Side-chain changes in an antibody Fv designed against a Deinococcus helix-turn-helix transcriptional regulator

The target, the regulator or a domain of it: MSVKRRSSALSIQEVQYLERLGAHIRALRQAHELGLDELADRAGLHRTHLWKIEKGQLNAGAISYVRLASQLGVAPGELFPAFPLPPDQAQREPS

The starting antibody: VH: EVQLVESGGGLVQPGGSLRLSCAASGYTFTDAIINWVRQAPGKGLEWMGWIDTYDGSPIYADSVKGRFTFSLDTSKSTAYLQMNSLRAEDTAVYYCARDNFDDTLDYWGQGTLVTVSS VL: DIQMTQSPSSLSASVGDRVTITCKASQNINNYLAWYQQKPGKAPKALIYSSSNLQSGVPYRFSGSGSGTDFTLTISSLQPEDFATYYCQQAWSPSFTFGQGTKVEIK

A model of the two together, with the target as the first chain:
């Protein structure tokens, strides 16, 4: 399968991966009963950046995710969904 | 305790301008996003956009881009909606509403009526 | 823009009935869906966030479900005070959109 058009950054599979990563971060934040603004402040992130991260609409730098993992009380690897690439049919864990 | 109070509505002629205010109290103003939503008489809700109260960054709905501008006075915990080149179809009740980054408008003002009529 | 289509546009039901309102998104919005109740002459009131979570103070007879493109608001036993118009709203896009509303009439 070839890329149909060169986008500025990401493939469809990479977009789906970021959506899963973001959803996991949101679920952890909500489980800790943290407001988005509070988590962003603790992690040294702009709050609109965290808001986009949770939706998978921002491909942040690795250090941003490390900081989020630290504030959420998980190891950095625990934050990231399983690899290899996400399955063709996504299974969503609702939060 | 959280309150949002809109003001500044009234009767205006087509092509005119009007500035609405949304005064917030009962929370730290810069901790939430302020949304503007309007409702024409007998019609549904129309989202108009929001402004991030921390840095003033706005997002506008296509229907109001270019004619309406959001702004803030954080020292007064107040958001403003500047409406220019008003048309009859802009006649509506205008609400401001808070999003505490939960992707839901959890507190709304009472609304202020703008009537655009010749 | 993400279009939100509600069904039905209006309904009449008796006290005690189970009422179901649906909302369909024009694209996948995950669970970024809120529900609002609006009574005549009043501002809307948030009922449900993130598709299925009740806002504080909302009676348990209200519930929300769905993800992706198809969402449902259910009132398990309709009460007289539930006469209102109900709106869904997507929050997936930074540009939010509302459904057109569903008017619920008692009787």
């Amino acid at each position: 399968m070839s890329v149909k058009r060169r986008s500025s950054a990401l493939s469809i599979q990479e977009v789906q991966y970021l959506e899963r990563l973001g959803a996991h971060i949101r679920a952890l934040r909500q489980a800790h009963e943290l407001g988005l603004d509070e988590l962003a402040d603790r992690a040294g992130l702009h709050r609109t950046h965290l808001w986009k991260i949770e939706k998978g609409q921002l491909n942040a730098g690795a250090i941003s995710y490390v900081r989020l993992a630290s504030q959420l009380g998980v190891a950095p690897g625990e934050l990231f969904p399983a690899f290899p690439l996400p399955p063709d049919q996504a299974q969503r864990e609702p939060s | 305790e959280v309150q949002l109070v809109e003001s500044g509505g009234g009767l205006v002629q087509p092509g005119g301008s009007l500035r609405l205010s949304c005064a917030a109290s009962g929370y730290t103003f810069t901790d939430a996003i302020i949304n503007w939503v309007r409702q024409a008489p007998g019609k549904g809700l129309e989202w108009m956009g929001w402004i991030d109260t921390y840095d003033g960054s706005p997002i506008y709905a296509d229907s109001v881009k270019g004619r309406f501008t959001f702004s803030l006075d954080t020292s007064k915990s107040t958001a403003y909606l500047q409406m220019n080149s008003l048309r009859a179809e802009d006649t509506a009740v205008y609400y401001c509403a808070r999003d505490n980054f939960d992707d839901t408008l959890d507190y709304w003002g009472q609304g202020t009526l703008v009537t655009v009529s010749s | 823009d993400i279009q939100m289509t509600q069904s039905p546009s209006s309904l009449s039901a008796s006290v005690g009935d189970r009422v179901t309102i649906t909302c369909k998104a024009s694209q996948n919005i995950n669970n970024y869906l809120a529900w609002y109740q609006q009574k005549p002459g009043k501002a809307p009131k948030a009922l449900i966030y993130s598709s299925s979570n009740l806002q504080s103070g909302v009676p348990y007879r209200f519930s929300g479900s769905g993800s992706g493109t198809d969402f449902t608001l259910t009132i398990s036993s309709l009460q007289p005070e539930d006469f209102a118009t109900y709106y869904c709203q997507q929050a997936w896009s930074p540009s939010f959109t509302f459904g057109q509303g569903t008017k619920v009439e008692i009787k």

The site is mostly helical, taking in target E19, R20, A23, R26, L36 and much of the stretch from R47 to K55, along with loop residues such as H46, Q57 and Q91. Antibody residues are always marked heavy or light, and unmarked ones belong to the target. Numbering runs sequentially along each chain.

All structures and effects here come from comparing computed predictions, and none is measured. Each variant is made from the best design so far, called the parent. The first parent is the starting antibody, which has no reliable placement on the target.

Q: What does heavy D55E, in CDR-H2, do?

A: Predicted affinity is higher, and this variant becomes the parent. The antibody now takes a defined position, with heavy E55 resting against target H49, hydrogen bonding to it and forming a salt bridge with K52. Glutamate carries the same charge as aspartate one carbon farther out, so reach may be the advantage, though there are no dependable earlier contacts to compare.

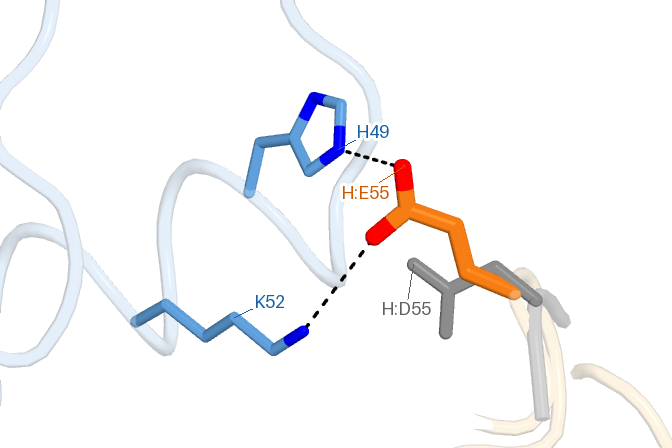
Heavy D55E beside target H49 and K52, with the old binder laid onto the new pose, the old side chain gray, the new one orange and target residues blue. Here and below, any dashes link polar atoms that lie close in one sampled model; some don't hold up in repeat predictions, and the text doesn't count them.

Q: How does heavy D103G, in CDR-H3, fare?

A: Its predicted affinity is far lower, so the parent stays. Heavy D103 forms salt bridges with target R26 and K55 and a hydrogen bond with W51. With glycine there, the complex cannot be modelled with confidence. Losing a carboxylate between basic residues is a likely cause, and glycine may also loosen the loop.

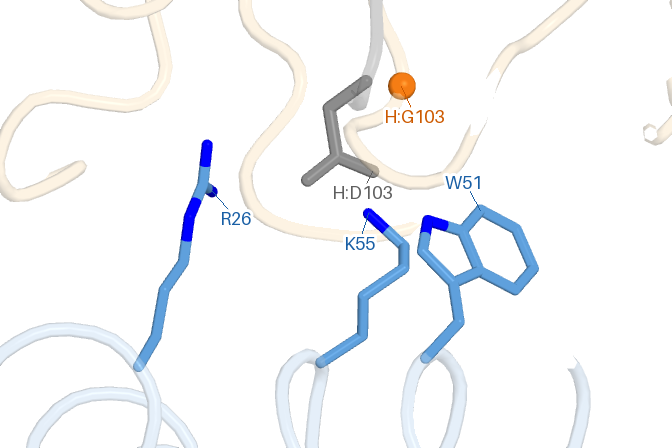
Heavy D103G laid onto the parent's pose, with target R26, W51 and K55.

Q: What happens with heavy F101E, in the same loop?

A: The result is much lower predicted affinity, and the change is dropped. The ring of heavy F101 nestles against target L36, R47, T48 and W51, whereas the glutamate variant finds no settled position. This patch offers largely nonpolar surface, where burying a charge is probably costly even with an arginine nearby.

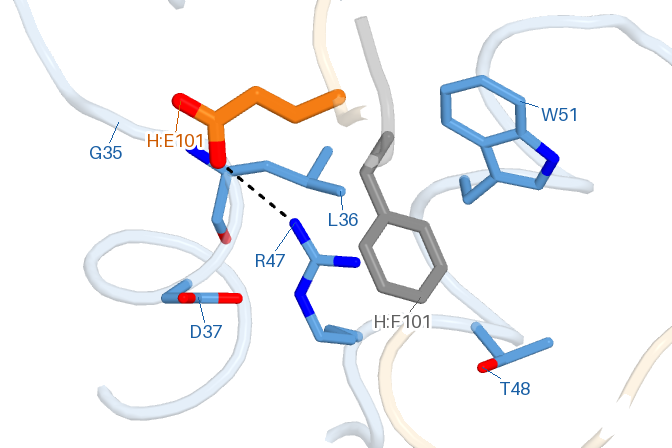
Heavy F101E among target L36, D37, R47, T48 and W51.

Q: What about light N30Y, in CDR-L1?

A: Predicted affinity is higher, and the change is carried forward. Light N30 only grazes target A23, while the tyrosine lies against it and hydrogen bonds to R20. The larger side chain seems to bridge a gap to this helix, where the small alanine leaves room for a ring.

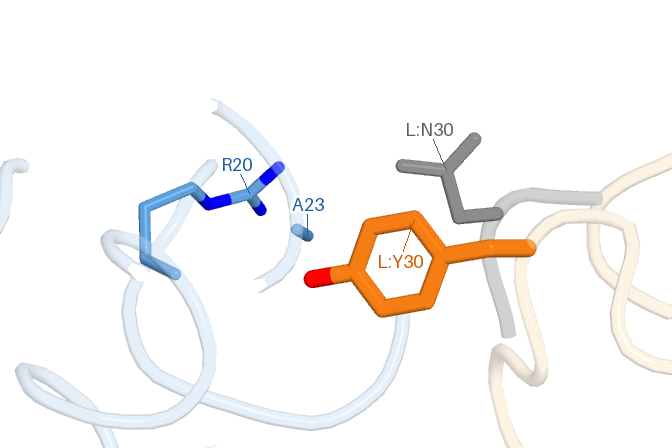
Light N30Y with target R20 and A23.

Q: What comes of heavy Y54F + heavy D103G + light W92Y?

A: Together they give far lower predicted affinity, and none is kept. In the parent, heavy Y54 in CDR-H2 covers target H46, T48 and H49, heavy D103 bonds to W51 and pairs with K55, and light W92 in CDR-L3 leans on E19 and K55. The variant has no trustworthy placement. Heavy D103G already had that effect alone and may suffice here, so the aromatic swaps cannot be judged.

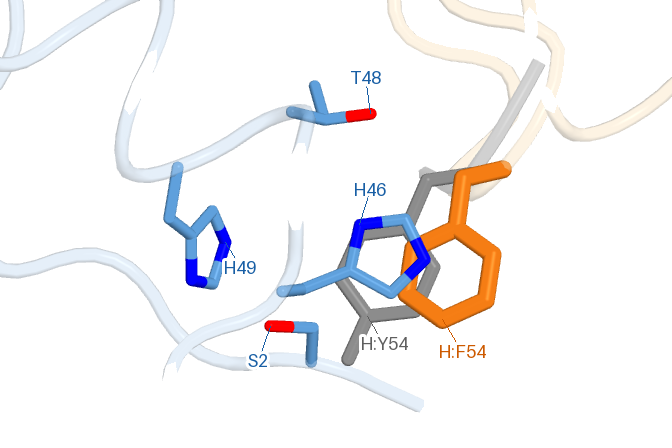
Heavy Y54F, with the variant laid onto the parent's pose, near target H46, T48 and H49.

Q: How does heavy D31Q, in CDR-H1, compare with the parent?

A: It has lower predicted affinity and is set aside. Glutamine preserves the packing and backbone hydrogen bond with target R47 but, being neutral, gives up the salt bridge. Heavy E55 also stops resting on H49. Either loss could contribute.

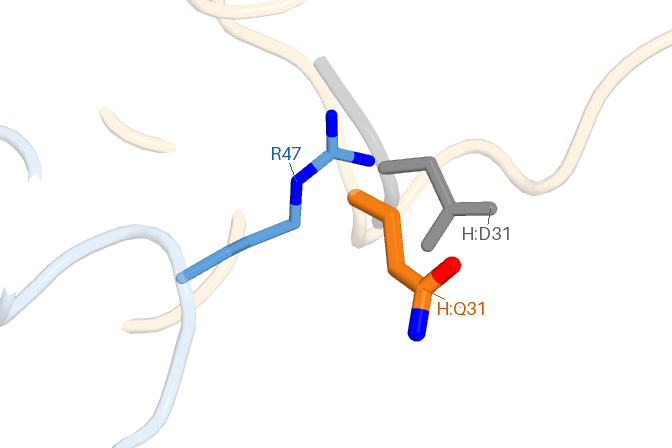
Heavy D31Q next to target R47.

Q: What is the effect of heavy F101Y?

A: Predicted affinity is about the same, and the parent is retained. Tyrosine touches target L36, R47, T48 and W51 as phenylalanine does, and adds a hydrogen bond to T48. Elsewhere, heavy D103 gains packing against W51, while heavy D31 loses its salt bridge with R47. The patch appears to accept a hydroxyl, with gains and losses roughly cancelling.

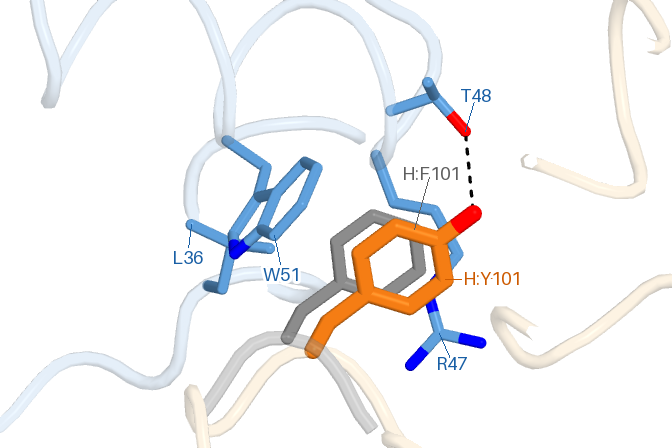
Heavy F101Y with target L36, R47, T48 and W51.

Q: And heavy F101L?

A: Predicted affinity is higher, making this the new parent. Leucine meets the same target residues as the ring it replaces, and neighbouring heavy N100 gains a backbone hydrogen bond to R47. That comes despite losing the salt bridge from heavy D31 to R47, the packing of heavy D52 on T48 and a hydrogen bond from light S50 to R26. A smaller hydrophobic side chain may let CDR-H3 seat itself better.

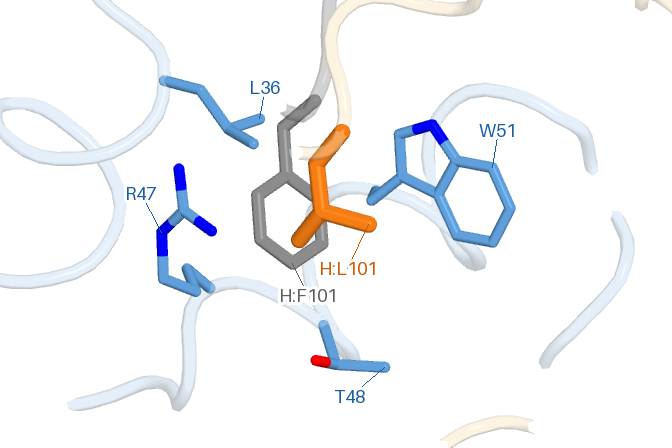
Heavy F101L with target L36, R47, T48 and W51.

Q: What does the isomer swap heavy L101I do?

A: It leaves predicted affinity far lower, so leucine stays. Isoleucine still contacts target L36, R47 and W51 but misses T48, and heavy Y54 comes away from H49. New contacts from heavy D103 to W51 and from light W92 to Q57 do not compensate. Branching next to the backbone may fit poorly here, though the contacts hardly explain so large a drop.

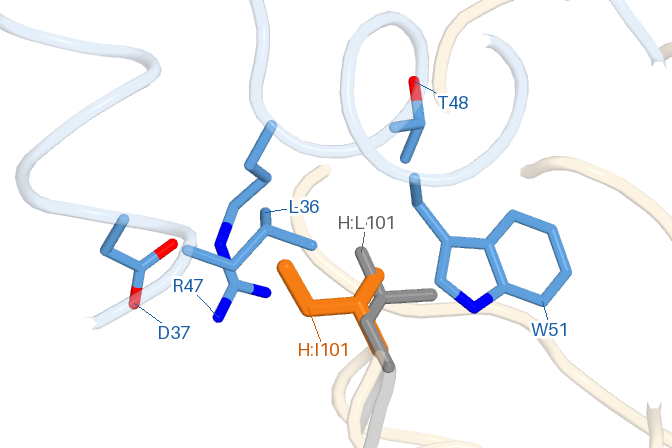
Heavy L101I among target L36, D37, R47, T48 and W51.

Q: How does light Y32R, in CDR-L1, turn out?

A: Predicted affinity is lower, and the parent stands. Light Y32 hydrogen bonds to target R26 and lies against both R26 and K55. Arginine still touches R26 but brings a positive charge close to both, so repulsion is a plausible cause. Nearby, light N31 loses its hydrogen bond to R26, light Y30 leaves A23 and light W92 shifts from K55 to A23, although heavy D103 gains a salt bridge with R26.

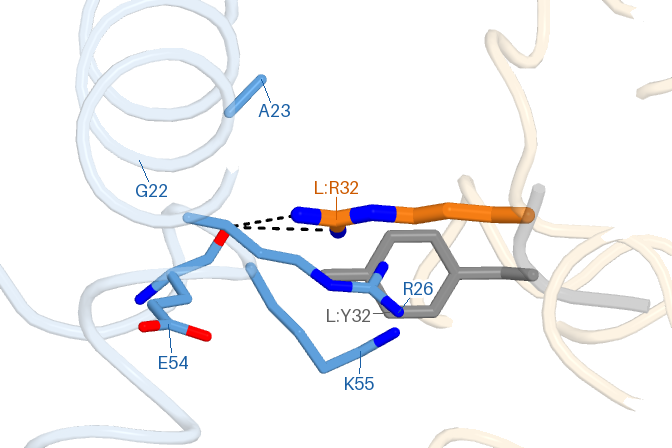
Light Y32R near target A23, R26, E54 and K55.

Q: And light Y32H?

A: Predicted affinity is much lower than the parent's, and the change is discarded. Histidine stays against target R26 and hydrogen bonds to K55, but lacks the tyrosine's bond to R26 and its packing on K55. Heavy N100 also loses its backbone bond to R47. A small polar ring may suit the hydrocarbon stems of R26 and K55 poorly, but the size of the effect is not evident from the contacts.

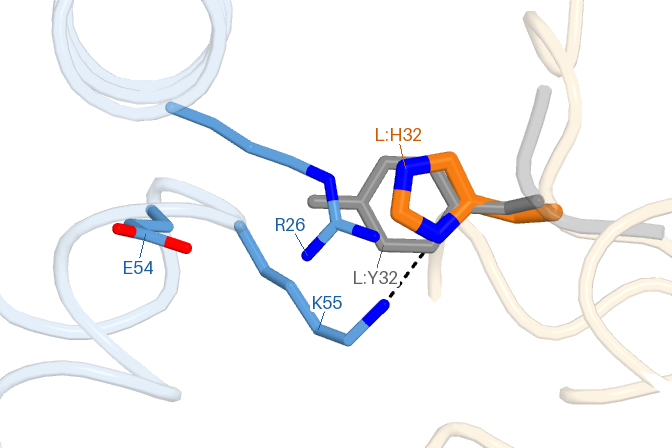
Light Y32H near target R26, E54 and K55.

Q: What follows from heavy L101G?

A: Far lower predicted affinity follows, and leucine is kept. Glycine removes the side chain that fills the space by target L36, R47, T48 and W51, and no convincing arrangement of the complex emerges. This suggests that hydrophobic bulk here anchors the antibody.

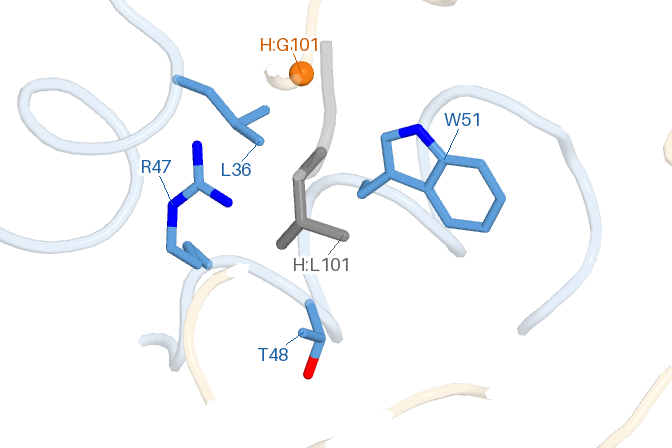
Heavy L101G with target L36, R47, T48 and W51.

Q: Where does light Y30T lead?

A: It leads to lower predicted affinity, so tyrosine remains. In this parent, light Y30 rests on target A23, whereas threonine makes no lasting contact. Light Y32 loses its packing on K55, and light W92 on E19 and K55, while heavy W50 picks up Q57. Like the original asparagine, threonine is probably too short to sit against the helix.

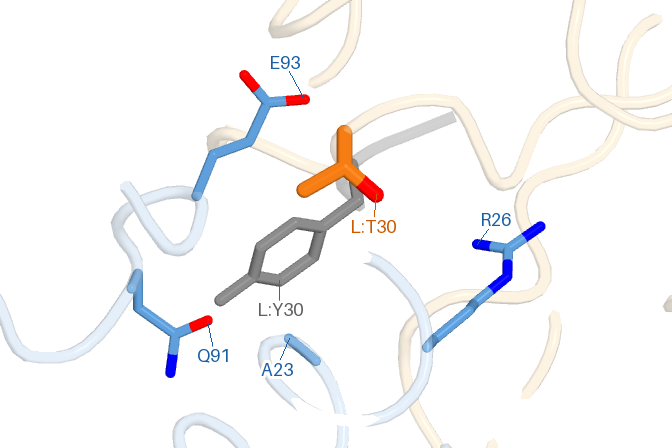
Light Y30T with target A23, R26, Q91 and E93.

Q: How does heavy Y54N fare?

A: Predicted affinity is far lower, and the parent is unchanged. Heavy Y54 spreads across target H46, T48 and H49, but asparagine reaches only H46. A broad aromatic face is likely what this histidine-lined surface favors.

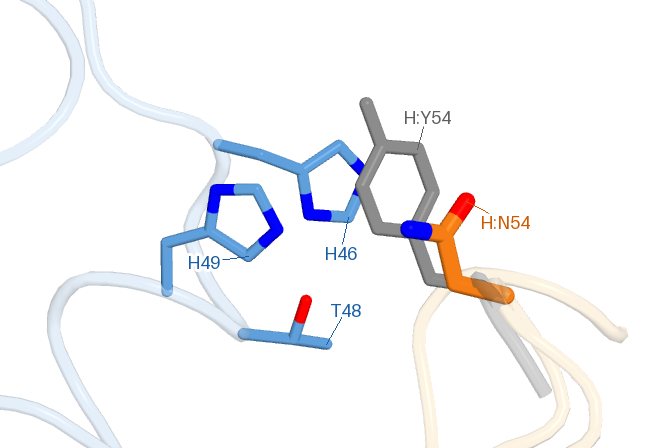
Heavy Y54N beside target H46, T48 and H49.

Q: What comes of heavy D52E + light Y32L + light S93N?

A: The combination has higher predicted affinity and becomes the parent. In CDR-H2, heavy E52 keeps the aspartate's packing and salt bridge with target K52 and also reaches T48, which heavy L101 stops touching. Light L32 stays against R26 but gives up the hydrogen bond to it and the contact with K55. In CDR-L3, light S93 brushes Q57, and the asparagine only skims E19, K55 and Q57. No single change can take the credit, but the tyrosine at light 32 is evidently dispensable in this setting.

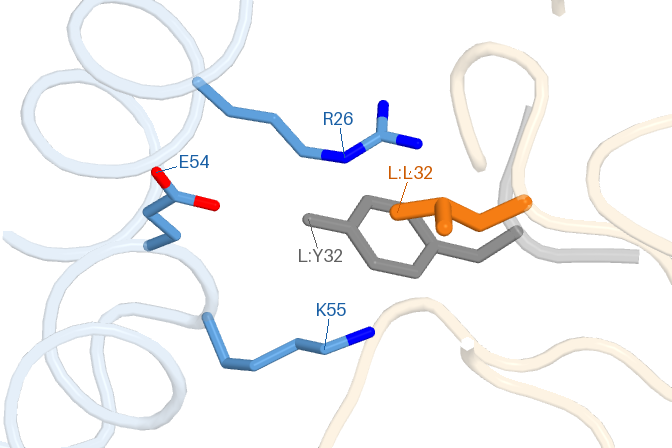
Light Y32L near target R26, E54 and K55.

Q: What does heavy S57D, in CDR-H2, do?

A: Predicted affinity is essentially unchanged, and serine stays. Heavy S57 scarcely reaches target K52, while aspartate forms a salt bridge with it. K52 already pairs with heavy E52, so another acid may add too little to repay the cost of shedding its water.

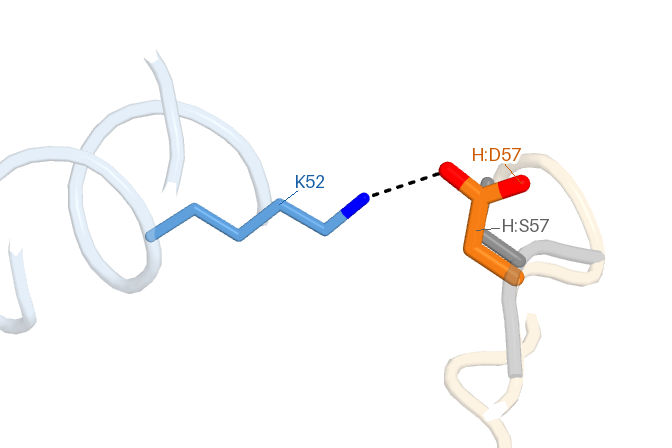
Heavy S57D next to target K52.

The best design overall carries heavy D52E + heavy D55E + heavy F101L + light N30Y + light Y32L + light S93N. Its predicted affinity is far higher than that of the starting antibody, and its interface is modelled with confidence.

Its sequence: VH: EVQLVESGGGLVQPGGSLRLSCAASGYTFTDAIINWVRQAPGKGLEWMGWIETYEGSPIYADSVKGRFTFSLDTSKSTAYLQMNSLRAEDTAVYYCARDNLDDTLDYWGQGTLVTVSS VL: DIQMTQSPSSLSASVGDRVTITCKASQNIYNLLAWYQQKPGKAPKALIYSSSNLQSGVPYRFSGSGSGTDFTLTISSLQPEDFATYYCQQAWNPSFTFGQGTKVEIK

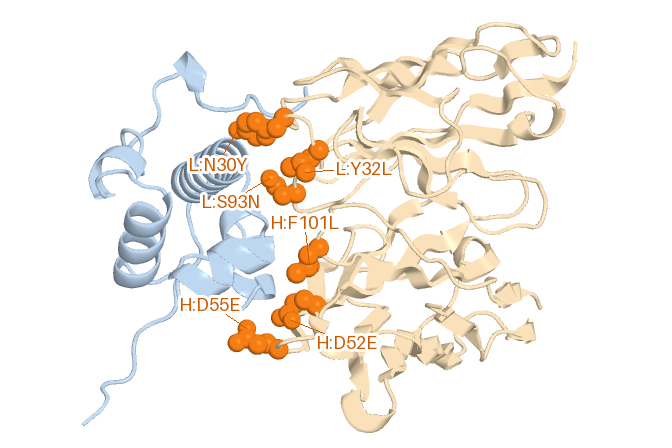
The whole final complex, with the target pale blue, the binder pale orange and the side chains that differ from the start as orange spheres.

The predictions favor a hydrophobic anchor at heavy 101, against target L36, R47 and W51. Leucine does best, with phenylalanine and tyrosine behind it. They also favor large aromatic side chains at heavy 54, over H46, T48 and H49, and at light 30, over A23. Heavy I33, heavy W50 and light F96 surround W51, and light W92 covers E19, A23 and K55, though none of these is tested alone.

Around that core, the predictions favor well-placed acids: aspartate at heavy 103 for W51 and K55, and glutamate at heavy 55 for H49. Glutamate at heavy 52 for K52 and leucine at light 32 for R26 are supported only as part of a combination, and a further acid beside K52 brings no clear gain. They argue against glycine at heavy 101 or 103, glutamate or isoleucine at heavy 101, short polar side chains at heavy 54 or light 30, glutamine at heavy 31, and arginine or histidine at light 32.